# Nanobody mutations against a DUF861 domain-containing protein

The target, a DUF861 domain-containing protein from Actinomycetes: MIELSVATEDLSLPEDYPLENVLYGTPAAKVQWLRTSTQGEGQLYVGVFTCEPCGVEDELLGDESVYMLEGRMTVEVIGGESVSLGAGDMASFPKGTKTVVHVHEPIKKFFVISG

The starting nanobody, numbered sequentially along its chain: QVQLQESGGGLVQAGGSLRLSCAASGSISRILDMGWYRQAPGKEREFVATILESGLTFYADSVKGRFTISRDNAKNTVYLQMNSLKPEDTAVYYCAVFVDSEDESNWVTRYWGQGTQVTVSS

Backbone model:
């Protein structure tokens, strides 16, 4: 059995990430993948995400945890409490959460999506 | 609690102009984004314009070039200047703001105004 460990130097080159359901702004998002797996019933996506100011609707297809490296965004949670995240802040949202993400300043976040 | 009061709506002929205002009052620590949305009869509420705390603005494609959003942070007020109005702009216009918590937590609350009617006749 092969066990795979990864570190910063294993981040993929930045690639454009198409955003769906954009409310405002011109989406200019990029992702760098650190680790991905779709084996079995679970999925795992770990990476770094950047995005210019915009507003985007999203429904989470997995549990998503984030650590903010740069910038500022508000995650408007439909039916729940909303959160504003700046550099150094973190948050975790369950699968199925319906959101509107408002990117106020260009963001850079580390994320883990599982489930 | 924060209360939002819209004003400036009304009836106007196509090609005319209106200026909407929305003043926030109450226990206000810090207002983040301020914006305008609208809802026509039988349709879902749609985004119109937003102005960020930084002053950066965004508009729906349908109003770009005709509407201008601005804010006066000293008065906690957002404005929407609507020029070259068309019958399809007829809707109830709502302002919306995000207000940061006073206790320095990450939690924010979104507040909506009661709406102001804009009617554009041909």
């Amino acid at each position: 059995m092969i066990e795979l460990s990864v570190a910063t130097e294993d981040l993929s080159l930045p690639e454009d990430y198409p955003l769906e359901n954009v409310l405002y702004g011109t989406p200019a998002a990029k992702v760098q993948w650190l680790r991905t797996s779709t084996q079995g019933e679970g999925q795992l996506y770990v990476g770094v995400f950047t995005c210019e100011p915009c507003g985007v609707e999203d429904e989470l297809l997995g549990d998503e945890s984030v650590y903010m490296l740069e910038g500022r965004m508000t995650v408007e949670v439909i039916g729940g409490e909303s959160v504003s995240l700046g550099a150094g802040d973190m948050a975790s949202f369950p699968k199925g959460t319906k959101t509107v993400v408002h990117v106020h300043e260009p963001i850079k976040k580390f994320f883990v999506i599982s489930g | 609690q924060v209360q939002l009061q819209e004003s400036g709506g009304g009836l106007v002929q196509a090609g005319g102009s209106l200026r909407l205002s929305c003043a926030a009052s109450g226990s206000i620590s810090r207002i983040l984004d301020m914006g305008w949305y609208r809802q026509a009869p039988g349709k879902e509420r749609e985004f119109v314009a937003t102005i960020l705390e930084s002053g950066l603005t965004f508009y729906a494609d349908s109003v770009k070039g005709r509407f201008t959003i601005s804010r006066d942070n000293a008065k906690n007020t957002v404005y929407l200047q609507m020029n070259s109005l068309k019958p399809e702009d007829t809707a109830v216009y709502y302002c919306a703001v995000f207000v940061d918590s006073e206790d320095e937590s990450n939690w924010v609350t979104r507040y909506w105004g009661q709406g102001t009617q804009v009617t554009v006749s041909s």

All structures and binding changes here are a computer model's predictions, not measurements.

## CDR3 and its neighboring loops

Q: What happens when the starting nanobody, our first reference, takes Phe58Tyr in CDR2 and Asn106Pro in CDR3?

A: The predicted effect is strongly negative, and the model cannot place the candidate reliably. In the reference, Phe58 lies against target Tyr24, Gly25 and Pro53, while Asn106 hydrogen-bonds to target Ser84 and Asp89. Tyrosine adds a polar hydroxyl and proline restricts the backbone; either could be responsible.

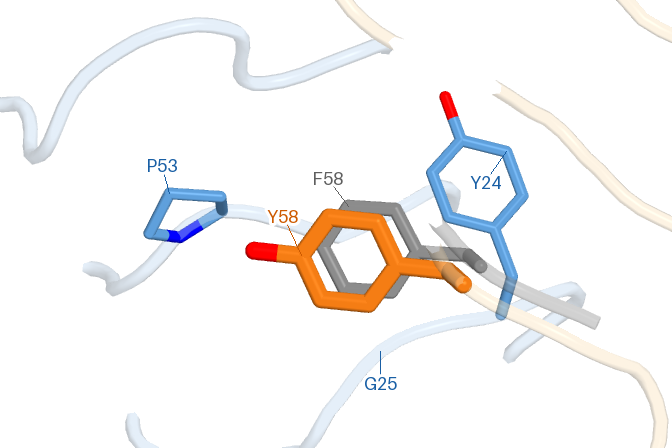
Binder Phe58Tyr near target Tyr24, Gly25 and Pro53, with the old side chain gray, the new one orange and target residues blue. Throughout, dashed lines are the polar contacts of just the one model drawn; some don't hold up in repeat predictions, and the text doesn't count them.

Q: How does Leu32Trp in CDR1 fare with Asn106Ile?

A: This candidate ranks worse. Leu32 only grazes target Thr74 and Ser84, whereas tryptophan rests against target Arg72. Ile106 keeps the backbone bond to target Ser84 and meets Val83, but gives up asparagine's other hydrogen bonds. Binder Asp33 also stops packing against target His104, so the added bulk may disturb neighboring contacts.

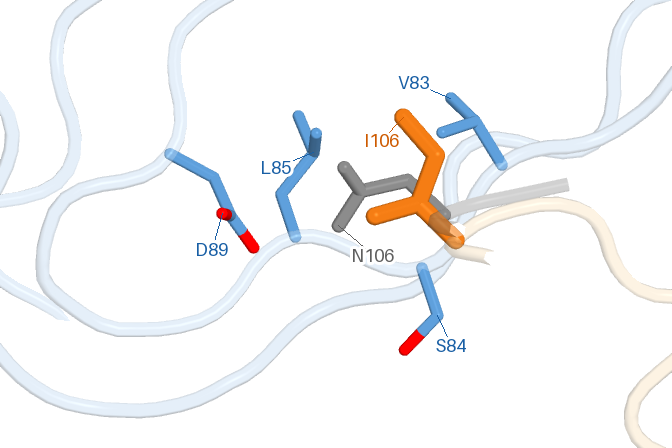
Binder Asn106Ile beside target Val83, Ser84 and Asp89.

Q: What do Asp100Leu and Asn106Gly, both in CDR3, do together?

A: They are predicted to be advantageous, and the candidate becomes the reference. Asp100 has no stable contact, but leucine lies against target Arg72, whose long side chain offers some nonpolar surface. Gly106 gives up asparagine's hydrogen bonds, perhaps freeing the loop.

The pose shifts too. Binder Arg30 gains a salt bridge to target Glu105, binder Leu32 reaches target His104, and binder Leu52 moves from His104 to target Pro53. Binder Leu56 and Phe98 lose target Pro53 and Glu76, respectively. Neither mutation can be credited alone.

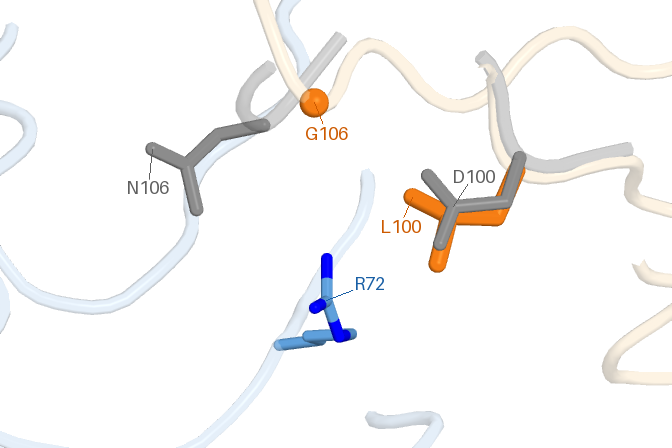
Binder Asn106Gly and Asp100Leu near target Arg72, with the old binder overlaid on the new pose.

Q: What follows from Leu100Lys with Trp107Thr in CDR3?

A: The candidate is much less likely to bind, by the model, and its placement is uncertain. Lysine brings a positive charge to a position that contacts target Arg72, so repulsion is plausible. Threonine replaces a ring lying over target Val83 and Ser84 with a small polar group, whose share of the loss is unknown.

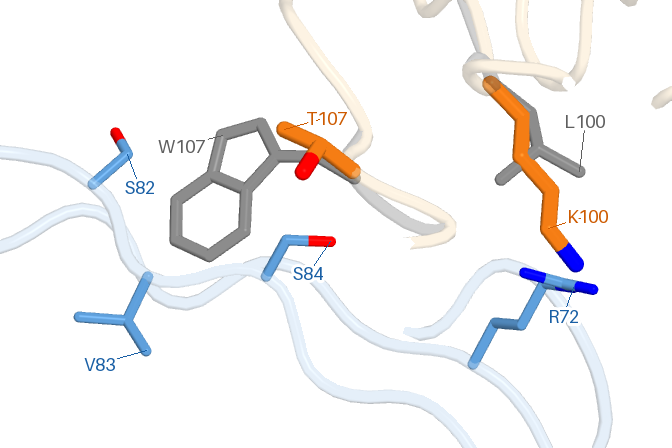
Binder Trp107Thr and Leu100Lys, overlaid on the reference pose, near target Arg72, Val83 and Ser84.

## CDR2 and the target's Tyr24 loop

Q: How does the model judge Thr50Tyr in CDR2 with Trp107His?

A: It ranks far worse. Binder position 50 touches target Tyr24 with either side chain, while His107 keeps target Ser84 but loses Val83. These modest contact changes do not explain so large a drop, though tyrosine may be too bulky for threonine's place.

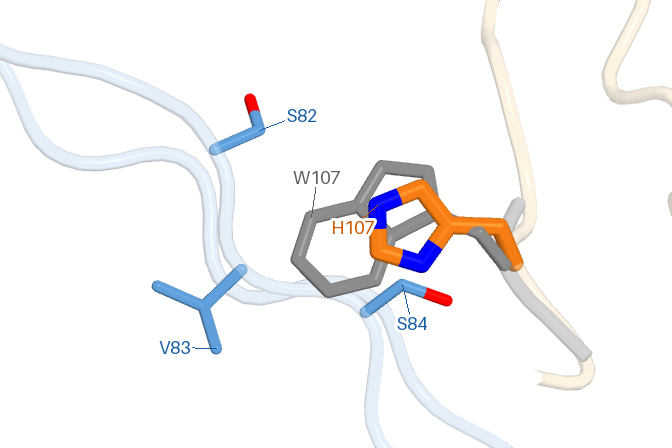
Binder Trp107His beside target Ser82, Val83 and Ser84.

Q: What comes of pairing Phe58Asp with Trp107Arg?

A: The pair is computed to be highly unfavorable. Asp58 still touches target Tyr24 and hydrogen-bonds to the backbone of Gly25, but no longer reaches Pro53. Arg107 merely brushes target Ser84. Both mutations replace an aromatic ring with a charge, which is costly to shield from water, and the new hydrogen bond apparently cannot compensate.

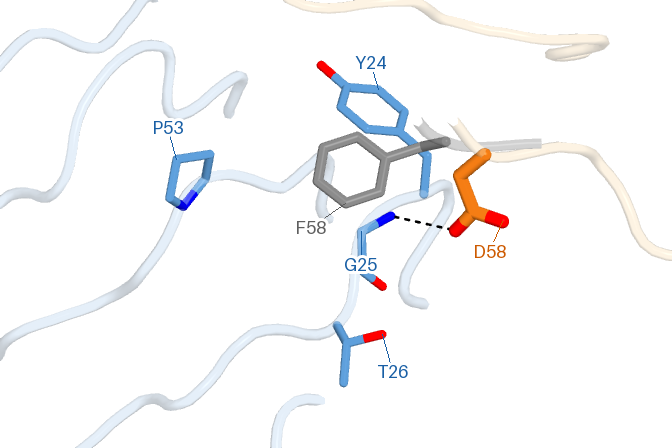
Binder Phe58Asp near target Tyr24, Gly25, Thr26 and Pro53.

## The target's strands around His104

Q: Where do Phe98Arg and Leu100Lys, both in CDR3, leave the design?

A: They are predicted to be severely damaging, and no dependable pose emerges. In the reference, Phe98 covers target Thr74, His102 and His104, and Leu100 meets Arg72. Two positive charges replace this nonpolar packing, and repulsion from target Arg72 is again a reasonable suspect.

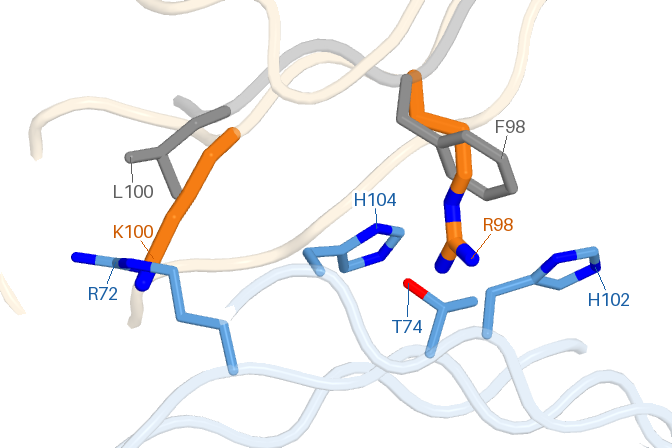
Binder Phe98Arg and Leu100Lys, overlaid on the reference pose, near target Arg72, Thr74, His102 and His104.

Q: What is the effect of Asp33His in CDR1 with Phe98Tyr?

A: It is computed to be very unfavorable, with no trustworthy placement. Asp33 both touches and hydrogen-bonds to target His104, and histidine replaces its compact carboxylate with a larger ring. Tyr98 adds a hydroxyl to a ring that contacts the same target residue. Either might upset the fit there.

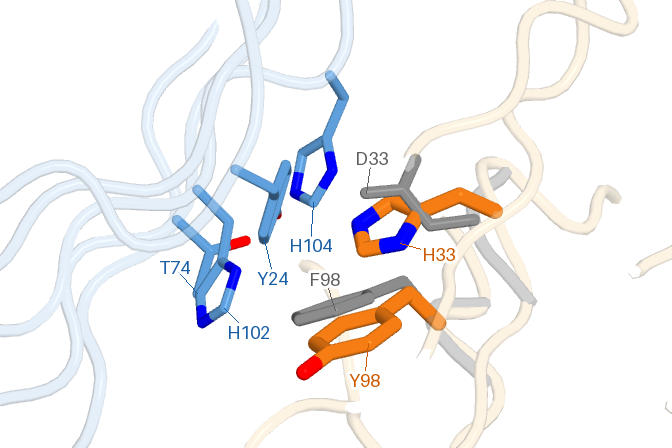
Binder Phe98Tyr and Asp33His, overlaid on the reference pose, near target Tyr24, Thr74, His102 and His104.

Q: How do Phe98Ile and Gly106Glu in CDR3 compare with the reference?

A: They rank much worse. Ile98 retains target His102 and His104 but loses Thr74. Glu106 forms a backbone bond to target Ser84, yet brings its negative charge close to target Asp89. Binder Leu56, Trp107 and Val108 gain contacts, while binder Asp33 and Leu100 lose their packing against target His104 and Arg72. Poorer coverage of the strands and charge repulsion may both contribute.

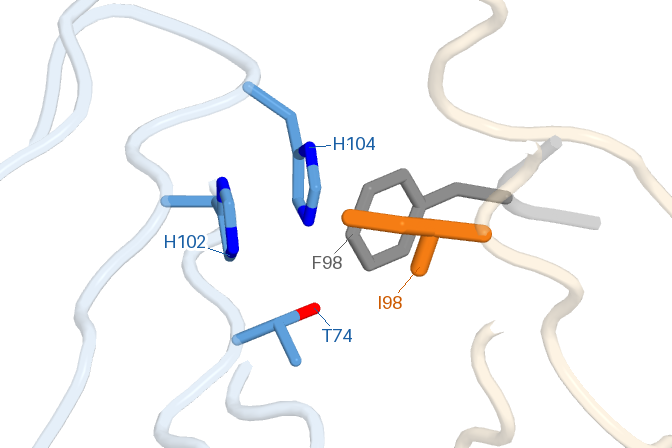
Binder Phe98Ile beside target Thr74, His102 and His104.

Q: What happens with Leu100Ile and Trp107Val?

A: The candidate is more likely to bind, by the model, and both mutations pass into the reference. The contacts do not explain why: Ile100 touches target Arg72 more lightly than leucine does, and Val107 only skims target Ser84 where tryptophan covers Val83 and Ser84. These nonpolar, beta-branched residues may favor a useful loop shape. Tryptophan's packing is evidently dispensable, so its loss alone is a poor explanation for the earlier results at binder position 107.

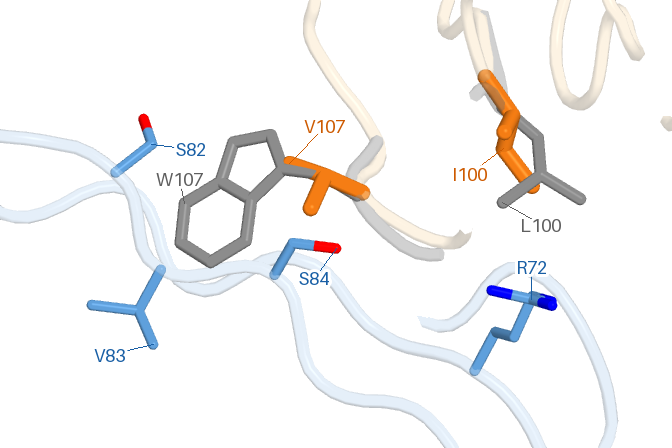
Binder Trp107Val and Leu100Ile near target Arg72, Ser82, Val83 and Ser84.

## Contacts spanning the target's loops and strands

Q: How does this reference respond to Asp33Ser with Leu52Phe in CDR2?

A: The predicted effect is sharply negative, leaving the pose unresolved. Serine is shorter than aspartate and uncharged, so it may not sustain the bond to target His104. Phenylalanine could crowd target Pro53, where Leu52 rests.

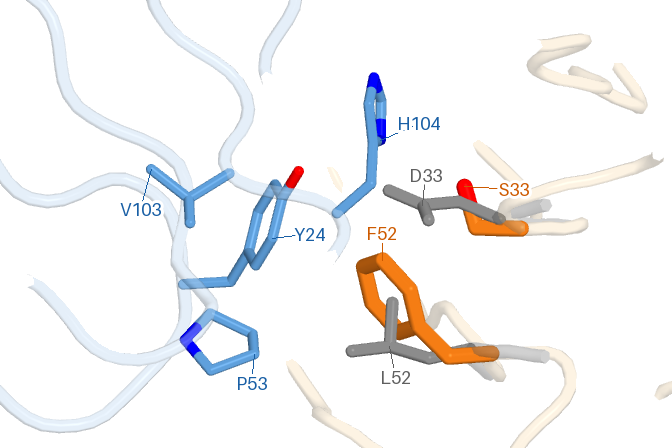
Binder Leu52Phe and Asp33Ser, overlaid on the reference pose, near target Tyr24, Pro53 and His104.

Q: What does Leu32Ala do alongside Phe58Tyr?

A: This candidate ranks far worse, and the model finds no convincing arrangement. Alanine removes most of the side chain that now lies against target His104. Tyr58 again introduces a hydroxyl near target Tyr24, Gly25 and Pro53. Its second poor showing raises suspicion, although it is never tested alone.

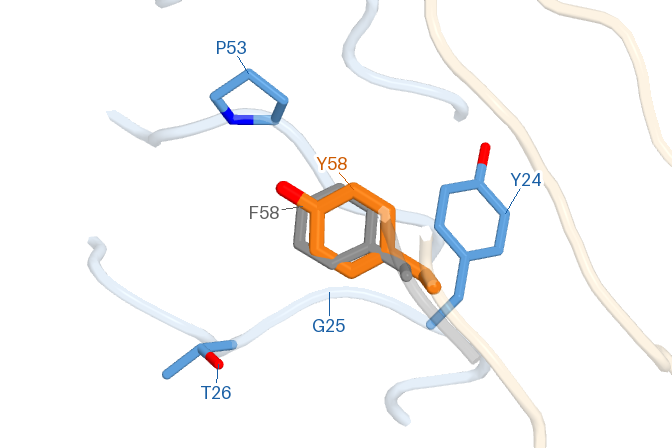
Binder Phe58Tyr beside target Tyr24, Gly25, Thr26 and Pro53.

Q: What is the outcome of Phe58Met with Phe98Gln?

A: The candidate is far less likely to bind, by the model, and cannot be positioned with confidence. It loses one ring facing the target's Tyr24 and Pro53 loops and another facing Thr74, His102 and His104. Methionine is nonpolar but flexible, and glutamine is polar, so probably neither reproduces phenylalanine's flat surface.

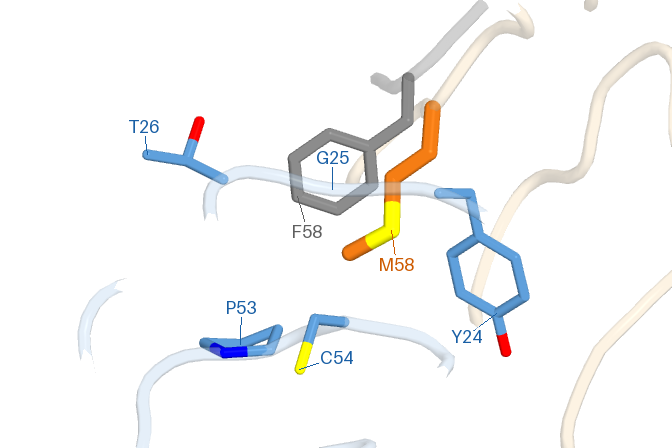
Binder Phe58Met near target Tyr24, Gly25, Pro53 and Cys54.

Q: How does Thr50Asp fare with Arg110Gly in CDR3?

A: The combination is predicted to be very damaging, without a reliable pose. Aspartate puts a charge where Thr50 meets the ring of target Tyr24. Glycine removes the side chain that forms a salt bridge with target Glu76 and a hydrogen bond with His102. Either change could account for the drop.

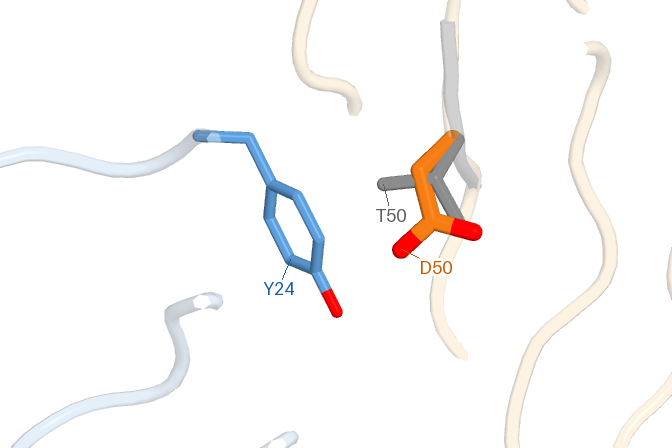
Binder Thr50Asp, overlaid on the reference pose, beside target Tyr24.

Q: What do Asp33Asn and the CDR3 mutation Glu102Pro bring?

A: They are computed to be strongly unfavorable, and the binding arrangement is unclear. Asparagine keeps aspartate's size but lacks its charge, which may matter for the bond to target His104. Binder Glu102 has no lasting target contact, but proline could reshape CDR3.

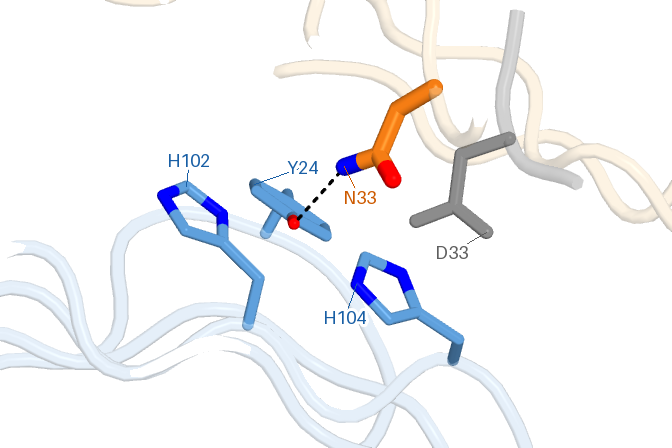
Binder Asp33Asn near target Tyr24, His102 and His104.

Q: What results from Asp33Gln with Val108His in CDR3?

A: The predicted effect is negative and large. Gln33 keeps both interactions with target His104 and adds a hydrogen bond to Tyr24. His108, however, only grazes target Glu81 and Ser82, losing valine's packing against His104 and backbone bond to Ser84. Binder Leu32 gains contact with target Arg72, while binder Gly106 loses its backbone bond to that residue. A displaced CDR3, the missing charge at position 33, or both may outweigh the gains.

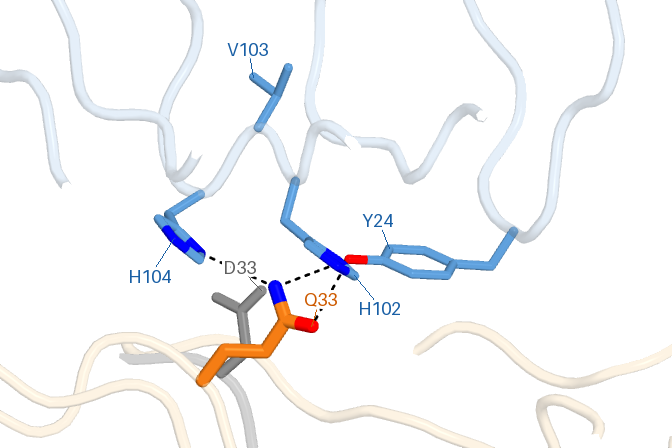
Binder Asp33Gln beside target Tyr24, His102, Val103 and His104.

## The whole interface

The best design overall carries Asp100Ile, Asn106Gly and Trp107Val. It ranks far better than the start, and its predicted interface is moderately confident.

Its sequence: QVQLQESGGGLVQAGGSLRLSCAASGSISRILDMGWYRQAPGKEREFVATILESGLTFYADSVKGRFTISRDNAKNTVYLQMNSLKPEDTAVYYCAVFVISEDESGVVTRYWGQGTQVTVSS

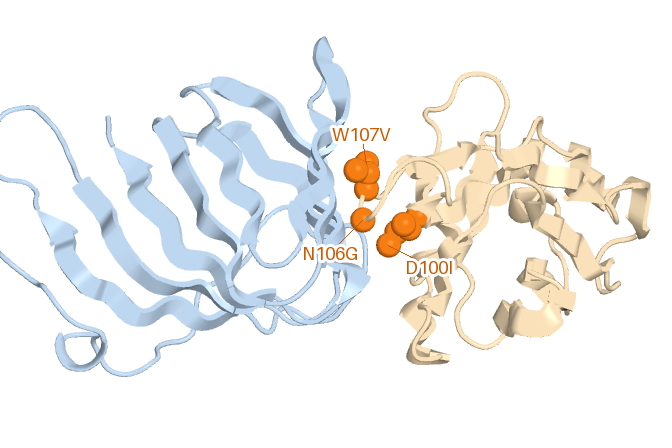
The whole final complex, with the target pale blue, the binder pale orange and the side chains that differ from the start as orange spheres.

Because every candidate changes two positions, preferences for single residues remain inferences. On the target's strands, the predictions favor surrounding His104 with nonpolar binder Leu32, Phe98 and Val108, together with a hydrogen bond from Asp33. On the target's loops, they favor binder Phe58, framework Phe47 and compact Thr50 against Tyr24, with Leu52 against Pro53. Binder Arg30 and Arg110 supply salt bridges to target Glu105 and Glu76.

The room for predicted improvement lies in CDR3: isoleucine or leucine at 100, valine at 107, and glycine at 106, whose backbone bonds to target Arg72. The predictions weigh against lysine near target Arg72, an acid near target Asp89, charges at binder positions 50 and 58, and the prolines tried in CDR3. They favor keeping binder Asp33, Phe58 and Phe98, since even close chemical relatives at these positions appear only in candidates that rank far worse.